Interviewer: The target is HicB-like antitoxin of toxin-antitoxin system domain-containing protein, with this sequence: MYTYKIHLHKEAEGGYTVSVPALPGCITYGEDVDEAISMAKEAIELYIEELQARGESVPDDRNTLEYSLNLEMA

The starting nanobody, numbered sequentially along its chain, is: EVQLLESGGGEVQPGGSLRLSCAASGFTVSDSHMSWYRQAPGKQREWVSIILSSGSTLYAESVKGRFTISRDNAKNTLYLQMSSLRAEDTAVYYCARSNRKYVIALIDDLHYWGQGTLVTVKP

Modelled complex:
């Protein structure tokens, strides 16, 4: 089992672009959040399959945390 | 049949500019996700930029603020405007097409590739 953090960025023209910090060059697009997540899952699975076919290790980011700090600025 | 032909490569001085072109045939550029990749000698091919069929653009961190991807739908042509060029930008630059909702740099079969155009930034 692998765990990956994904970053969704809302595009000005609509939809979401997804990047996967642990998997360089894995980029997806969805017209809404649900599609963006579904496409990211498919792309990550293909990325992992390609790494395994090459005999390369599969990175994951289970030991990396993401945190959102809220700041109040005057 | 899908064909991609890159042009516009050449030698430039550091800090110089070039515009690469990718003439496309067999499909409409605006119906696809169109990308630029580059490959320096002895290195893996790396993603540079993408323009999605929606028109949204993304850039690799190493080229943000220096490169601009665009397309001309009337000419069915993709462009990469490169400025502030550095020695590390020396590579063969490839135009690529995908009609899926994802781009995965490792997987060549997800793309139709051009033959490439060489950009050399002299020290």
């Amino acid at each position: 089992m692998y765990t990956y953090k994904i970053h969704l960025h809302k595009e000005a023209e609509g939809g979401y672009t997804v990047s996967v910090p642990a998997l360089p060059g894995c980029i997806t697009y969805g017209e809404d959040v649900d599609e963006a997540i579904s496409m990211a899952k498919e792309a990550i699975e293909l990325y992992i399959e390609e790494l395994q076919a090459r005999g390369e290790s599969v990175p994951d980011d289970r030991n990396t945390l993401e945190y959102s700090l809220n700041l109040e600025m005057a | 049949e899908v064909q991609l032909l890159e042009s516009g490569g050449g030698e430039v001085q550091p800090g110089g500019s070039l515009r690469l072109s990718c003439a496309a045939s067999g499909f409409t550029v605006s119906d696809s996700h169109m990308s630029w990749y580059r490959q320096a000698p002895g290195k893996q091919r790396e993603w540079v930029s993408i323009i999605l069929s929606s028109g949204s653009t993304l850039y690799a961190e190493s080229v943000k603020g220096r490169f601009t991807i665009s397309r001309d739908n009337a000419k069915n042509t993709l462009y990469l405007q490169m400025s502030s060029l550095r020695a590390e930008d020396t590579a063969v630059y490839y135009c690529a097409r995908s009609n899926r909702k994802y781009v995965i740099a490792l997987i060549d079969d997800l793309h139709y590739w051009g033959q490439g155009t060489l950009v050399t930034v002299k020290p």

Designer: All structures and binding effects here are computed, not measured.

Interviewer: The first step makes a replacement in each of the nanobody's binding loops: H33W in CDR1, S56T in CDR2 and V103T in CDR3. What happens?

Designer: Predicted affinity is much higher, and this becomes the parent, the design that further steps build on. The starting nanobody has no reliable placement on the target. Now binder W33 lays its broad ring against target strand residues I27, T28 and Y29. Binder T103 rests on target I27 and pairs with its backbone, while binder T56 only grazes target H9 and E11. The tryptophan plausibly anchors the pose, but the replacements arrive together and share the credit.

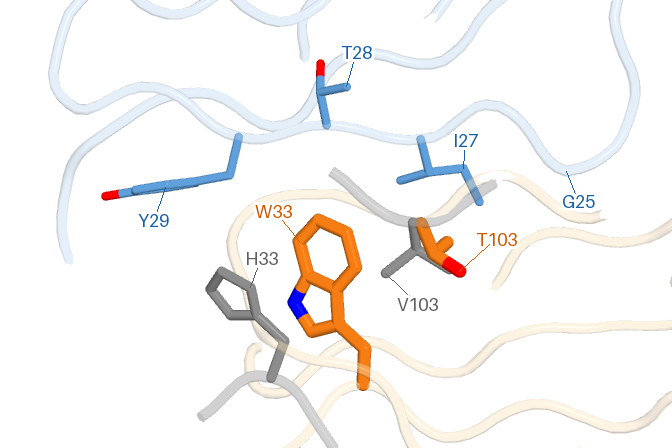
Binder V103T and H33W beside target G25, I27, T28 and Y29, with old side chains gray, new ones orange and target residues blue. Each close-up shows one of several predicted models, with close polar atoms joined by dashes; the discussion ignores those that don't recur across predictions.

Interviewer: What about W33T in CDR1 with A105V in CDR3?

Designer: Predicted affinity decreases sharply, so the parent stays. No dependable pose remains. Threonine is too small to cover the strand as binder W33 does. Binder A105 sits against target G25, backbone bonded to backbone, and a branched valine may crowd that close approach. Either change could be responsible.

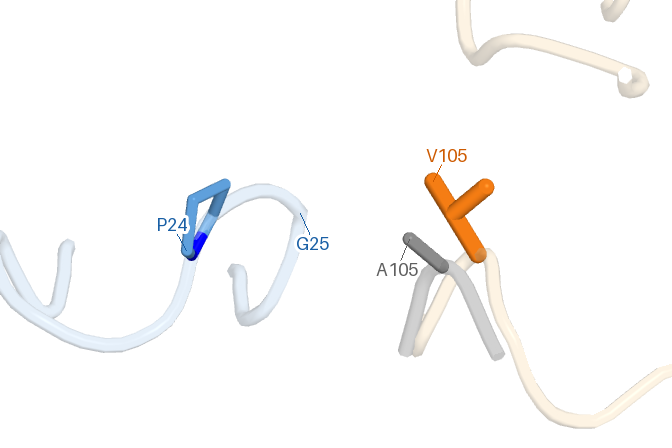
Binder A105V beside target P24 and G25.

Interviewer: And T56H in CDR2 together with T103W in CDR3?

Designer: That pair gives much lower predicted affinity and is dropped. The binder can no longer be placed with confidence. Its T56 has little contact to lose, but its T103 lies directly against target I27, where a bulky tryptophan might keep the backbones from pairing.

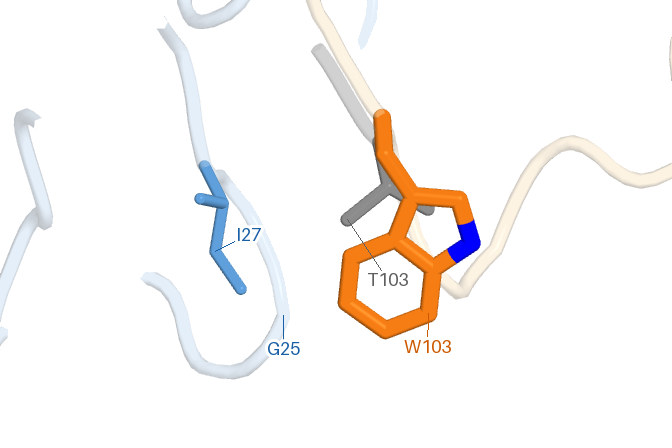
Binder T103W near target G25 and I27.

Interviewer: How does the binder fare with W33K, Y102L and T103Y?

Designer: Predicted affinity is far lower, and we keep the parent. The pose again becomes uncertain. The step removes the ring of binder W33 from the target strand and that of CDR3 residue Y102 from target T28 and M39, while adding bulk beside target I27. These effects cannot be separated.

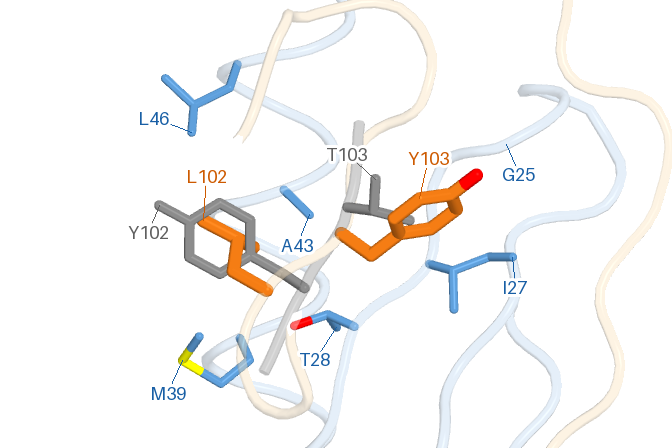
Binder Y102L and T103Y among target G25, I27, T28, M39, A43 and L46.

Interviewer: Suppose only CDR2 changes, with I50L and S54V.

Designer: Predicted affinity decreases, so neither is kept. Binder L50 still touches target I27, but valine lacks the hydroxyl with which binder S54 hydrogen-bonds to target E11. Binder W47 also loses contact with target P24. Those losses seem to outweigh new packing of binder I107 against target L46 and E50.

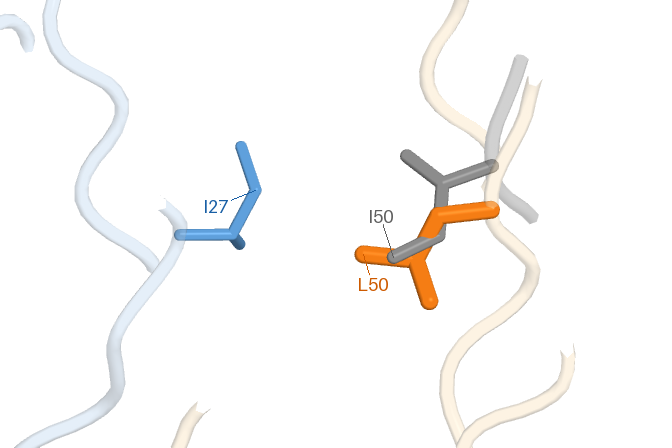
Binder I50L beside target I27.

Interviewer: What comes of the adjacent CDR3 replacements T103W and I104E?

Designer: A large decrease in predicted affinity leaves the parent in place. There is no trustworthy pose to inspect. In the parent, binder I104 nestles against target A43, L46 and Y47, a hydrophobic helical patch where burying a charged glutamate should be costly. However, T103W has already appeared in a variant that loses its pose, so glutamate cannot take all the blame.

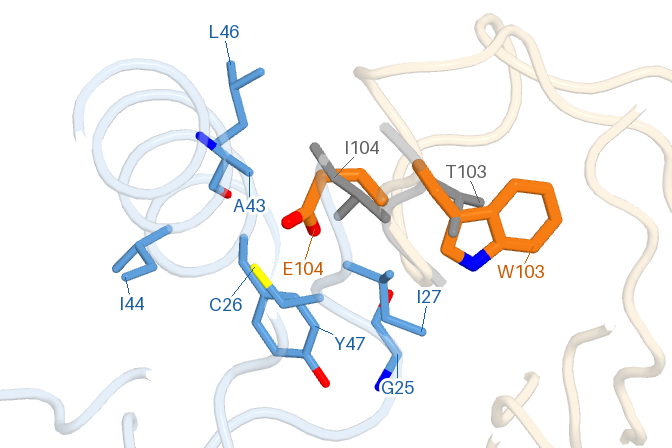
Binder I104E and T103W near target G25, C26, I27, A43, L46 and Y47.

Interviewer: Next is L52Y in CDR2 with Y102W in CDR3.

Designer: Predicted affinity is much lower, and both are discarded. The parent's L52 lies against target T17, and its Y102 against target T28 and M39. Both new side chains are larger and may not fit, though without a well-defined pose that remains a guess.

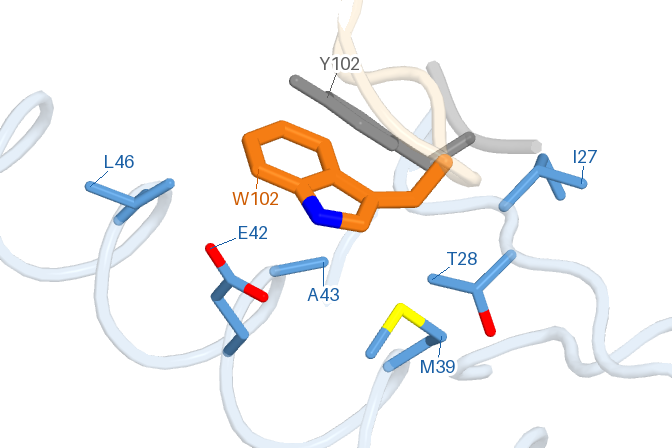
Binder Y102W among target I27, T28, M39, E42, A43 and L46.

Interviewer: What if the binder takes L52T and I104W?

Designer: Predicted affinity is lower, so the parent stands. Binder W104 still covers target A43, L46 and Y47, while the shorter T52 only brushes target E11 and T17. Neighbors shift too: binder K101 trades its backbone pairing with target Y29 for a hydrogen bond to target T28, and binder I50 and Y102 lose their packing on that strand. Despite some new contacts elsewhere, the large ring may unsettle CDR3.

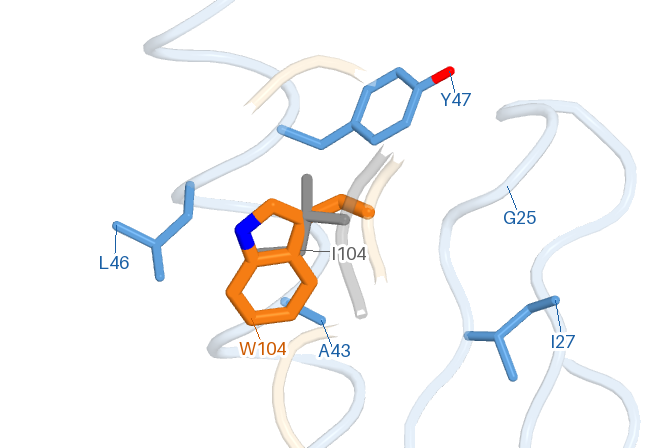
Binder I104W with target G25, I27, A43, L46 and Y47.

Interviewer: How about L58Y in CDR2 and L106I in CDR3?

Designer: Predicted affinity increases, making this the new parent. Binder L58 reaches only target I27, whereas tyrosine spreads across target T17, S19 and I27, a flat ring suited to a strand surface. Binder I106 stops packing on target R54 but keeps its backbone hydrogen bond there, along with its contacts to target Y47, E50 and L51. Binder I107 also settles onto target L46 and E50. The benefit could come from either loop.

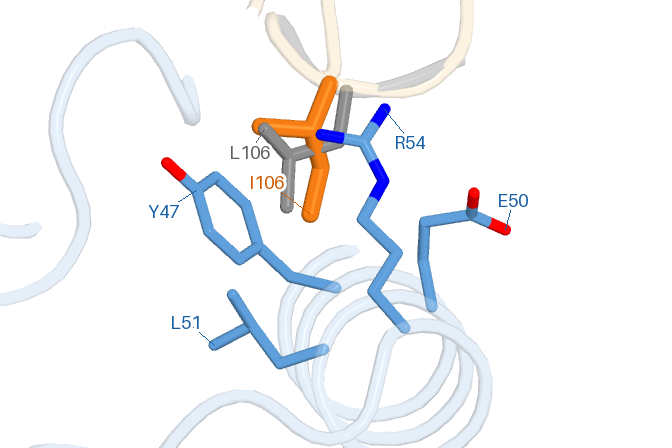
Binder L106I beside target Y47, E50, L51 and R54.

Interviewer: At those same positions, what do Y58F and I106P do?

Designer: They make predicted affinity far lower, and neither carries forward. Binder F58 touches the same target residues as tyrosine. Binder P106 retains the backbone bond to target R54 but loses the packing on target Y47, E50 and L51. That points toward proline, although the missing tyrosine hydroxyl may matter as well.

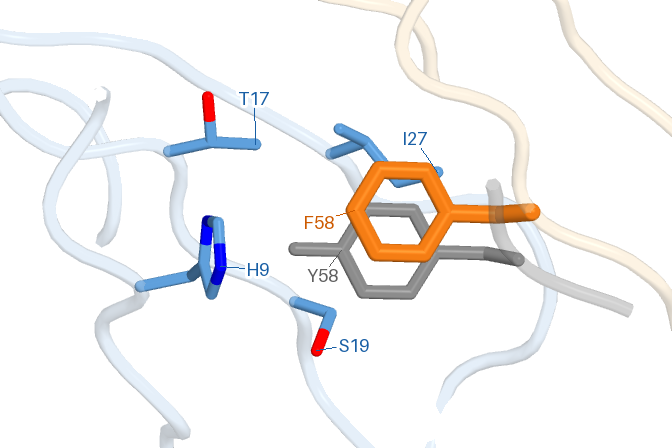
Binder Y58F near target H9, T17, S19 and I27.

Interviewer: Then comes Y102R with A105G, both in CDR3.

Designer: Predicted affinity is higher, and the parent takes on both. Binder R102 still lies along target T28 and adds a salt bridge to target E42, since arginine offers both a long stem for packing and a positive tip. Binder G105 gives up alanine's packing on target G25 but preserves the backbone bond. A hydrogen bond from binder Q44 to target E56 disappears. The salt bridge is an attractive explanation, though glycine's contribution is not isolated.

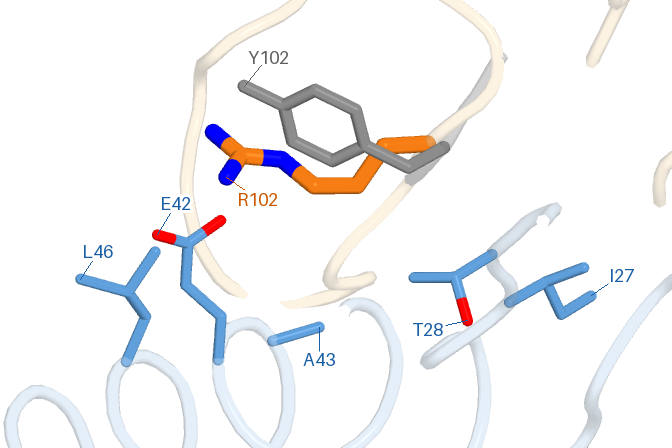
Binder Y102R among target I27, T28, E42, A43 and L46.

Interviewer: What follows from T56S in CDR2, plus I106W and I107Y in CDR3?

Designer: Predicted affinity decreases greatly, so this variant is set aside. In the current parent, T56 hydrogen-bonds to target E11, and serine hardly makes contact. Binder W106 still packs on the helical face but loses the backbone bond to target R54, while binder Y107 keeps target E50 and loses L46. The big rings may keep the loop from seating closely.

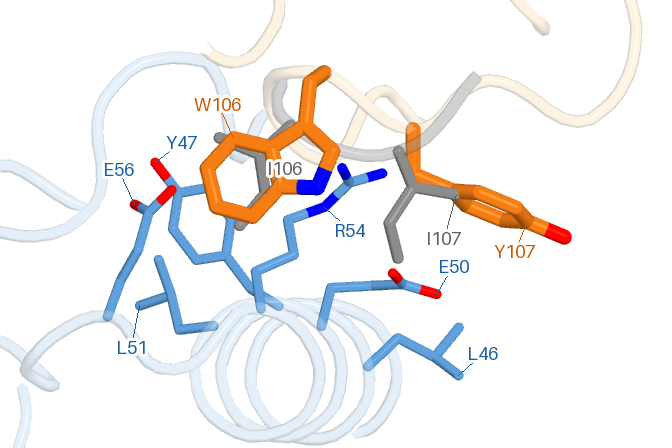
Binder I106W and I107Y with target L46, Y47, E50, L51, R54 and E56.

Interviewer: And the binder replacements S54T, T56S and I104Q?

Designer: Predicted affinity is much lower, and the parent is unchanged. Both CDR2 positions lose their hydrogen bonds to target E11, so a hydroxyl alone is apparently not enough. Polar Q104 on the binder holds only L46 of the target's hydrophobic patch. Farther away, binder Y58 slips off target T17 and S19, and binder I106 loses its bond to target R54.

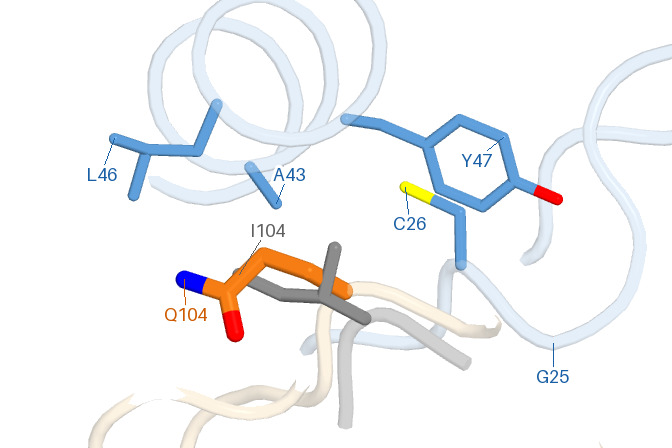
Binder I104Q near target G25, C26, A43, L46 and Y47.

Interviewer: Within CDR2, what is the effect of L52M and Y58D?

Designer: A steep decrease in predicted affinity rules the pair out. Binder M52 keeps target T17 and also reaches I27, but binder D58 merely skims target S19 and I27. Swapping a broad ring for a short, charged group beside a hydrophobic residue is the likelier cost.

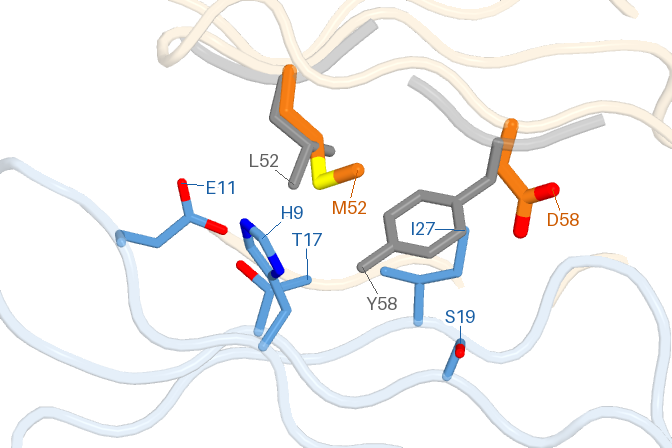
Binder Y58D and L52M beside target H9, E11, T17, S19 and I27.

Interviewer: Where do T56N and I106Y leave the binder?

Designer: With far lower predicted affinity, so we stay with the parent. Binder N56 does not maintain the hydrogen bond to target E11. Binder Y106, like tryptophan before it, packs on the helical face without the backbone bond to target R54. Binder Y58 also loses target S19, and binder I107 loses target E50, suggesting a poorer fit across both loops.

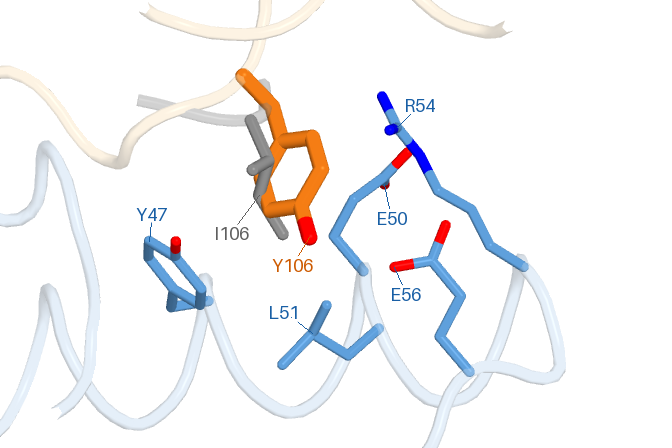
Binder I106Y with target Y47, E50, L51, R54 and E56.

Interviewer: What about R102Q and I106L in CDR3?

Designer: Predicted affinity decreases, and neither is adopted. Binder Q102 still rests on target T28, but being neutral it cannot form the salt bridge to target E42. Binder L106 keeps isoleucine's contacts and adds packing on target R54. The lost charge is the visible cost, though a subtler penalty from leucine remains possible.

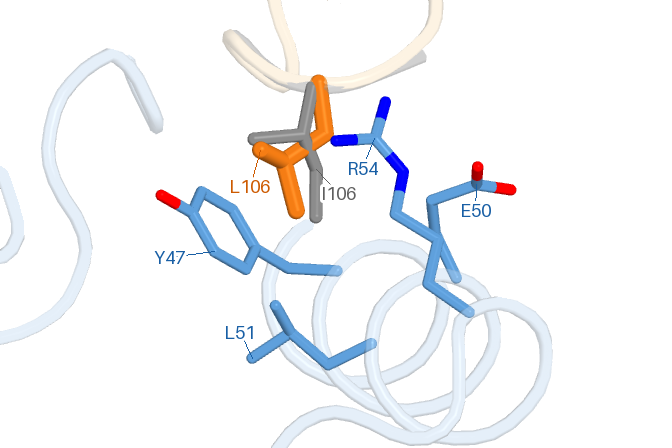
Binder I106L beside target Y47, E50, L51 and R54.

Interviewer: Suppose the binder carries T56V, I104R and I107V.

Designer: Predicted affinity is much lower, and the parent remains. Binder R104 leaves the hydrophobic patch for a salt bridge with target E42, and binder V107 makes no lasting contact. Binder positions 54 and 56 lose their bonds to target E11, and binder K101 comes away from target Y29. The new salt bridge, even with a hydrogen bond between binder R45 and target R54, apparently cannot repay those losses.

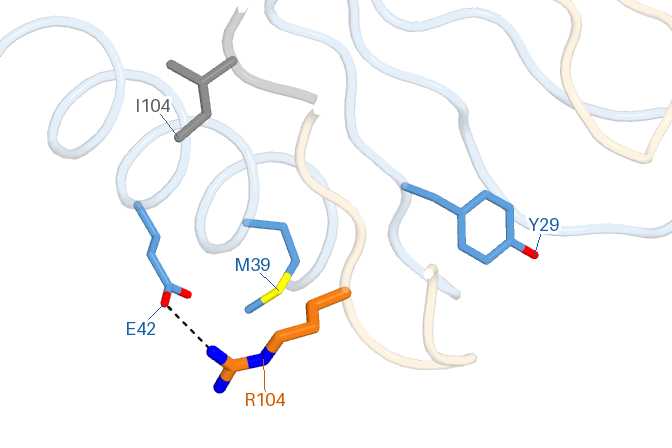
Binder I104R near target Y29, M39 and E42, with the old binder laid onto the new pose.

Interviewer: How do S54H, T103Q and I106V turn out?

Designer: Predicted affinity decreases by a wide margin, so none is retained. Binder H54 hydrogen-bonds to target E13 instead of E11. Binder Q103 keeps the backbone pairing with target I27 but lacks the bond that threonine makes to the backbone of target G25 in this parent. Binder V106 still bonds to target R54, yet seems too short to pack on target Y47, E50 and L51.

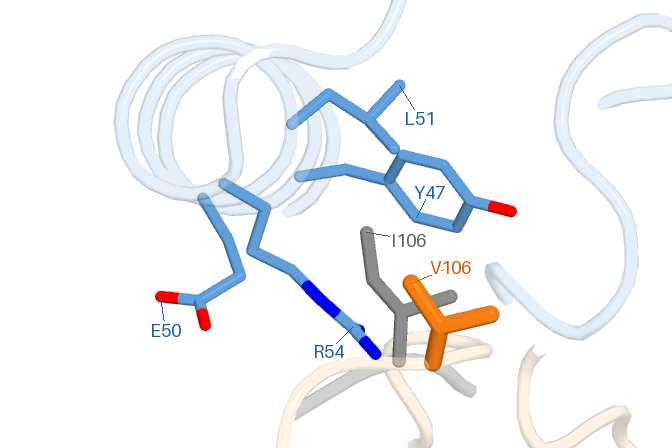
Binder I106V near target Y47, E50, L51 and R54.

Interviewer: And I104V with I106L in CDR3?

Designer: Predicted affinity is lower, and the parent holds. Both side chains keep their target partners, so the local contacts do not readily explain it. Binder R102 gains contact with target A43, while binder K101 loses its backbone pairing with target Y29, perhaps reflecting a small shift of the loop.

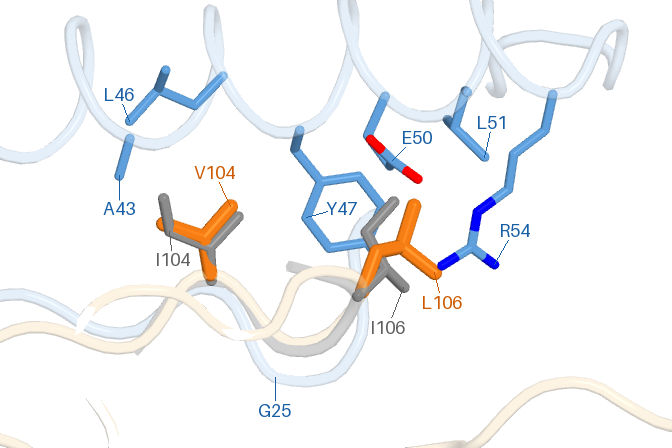
Binder I104V and I106L among target G25, A43, L46, Y47, E50, L51 and R54.

Interviewer: Which design comes out best overall?

Designer: The parent formed by the Y102R and A105G step, whose predicted affinity is far higher than the starting nanobody's and whose interface is confidently modelled. It carries H33W, S56T, L58Y, Y102R, V103T, A105G and L106I, giving this sequence: EVQLLESGGGEVQPGGSLRLSCAASGFTVSDSWMSWYRQAPGKQREWVSIILSSGTTYYAESVKGRFTISRDNAKNTLYLQMSSLRAEDTAVYYCARSNRKRTIGIIDDLHYWGQGTLVTVKP

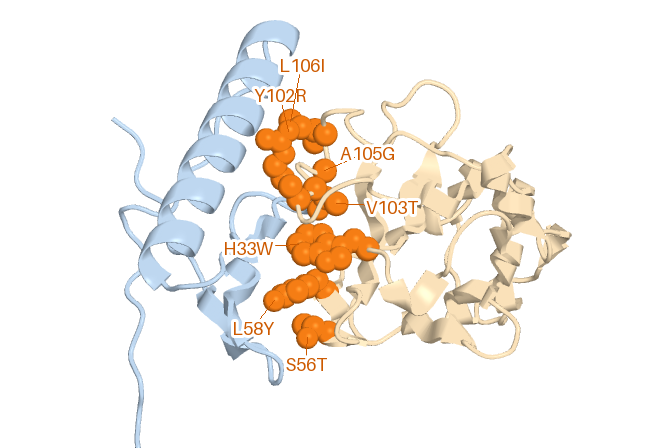
The whole final complex, with the target pale blue, the binder pale orange and the side chains that differ from the start as orange spheres.

Interviewer: So what does this target want from a binder?

Designer: The predictions favor a CDR3 that runs along the target's strand and adjoining loop, with binder K101, T103 and G105 pairing backbone to backbone with target Y29, I27 and G25, respectively. Small side chains at binder 103 and 105 appear to suit that closeness. Their neighbors engage the helical face: binder R102 brings a positive charge to target E42, binder I104 fills the patch at target A43, L46 and Y47, and binder I106 and I107 extend the packing to target E50 and L51.

On the target's strands, the predictions favor aromatic rings at binder 33 and 58, leucine at binder 52, and the hydroxyls of binder S54 and T56 directed at target E11.

They disfavor designs that lose the ring at binder 33 or 58, add bulk at 103, put a polar or charged group at 104, or place proline, valine or an aromatic residue at 106. Every step changes more than one residue, so these preferences are inferred from combinations, and whether any of the designs really binds is unknown.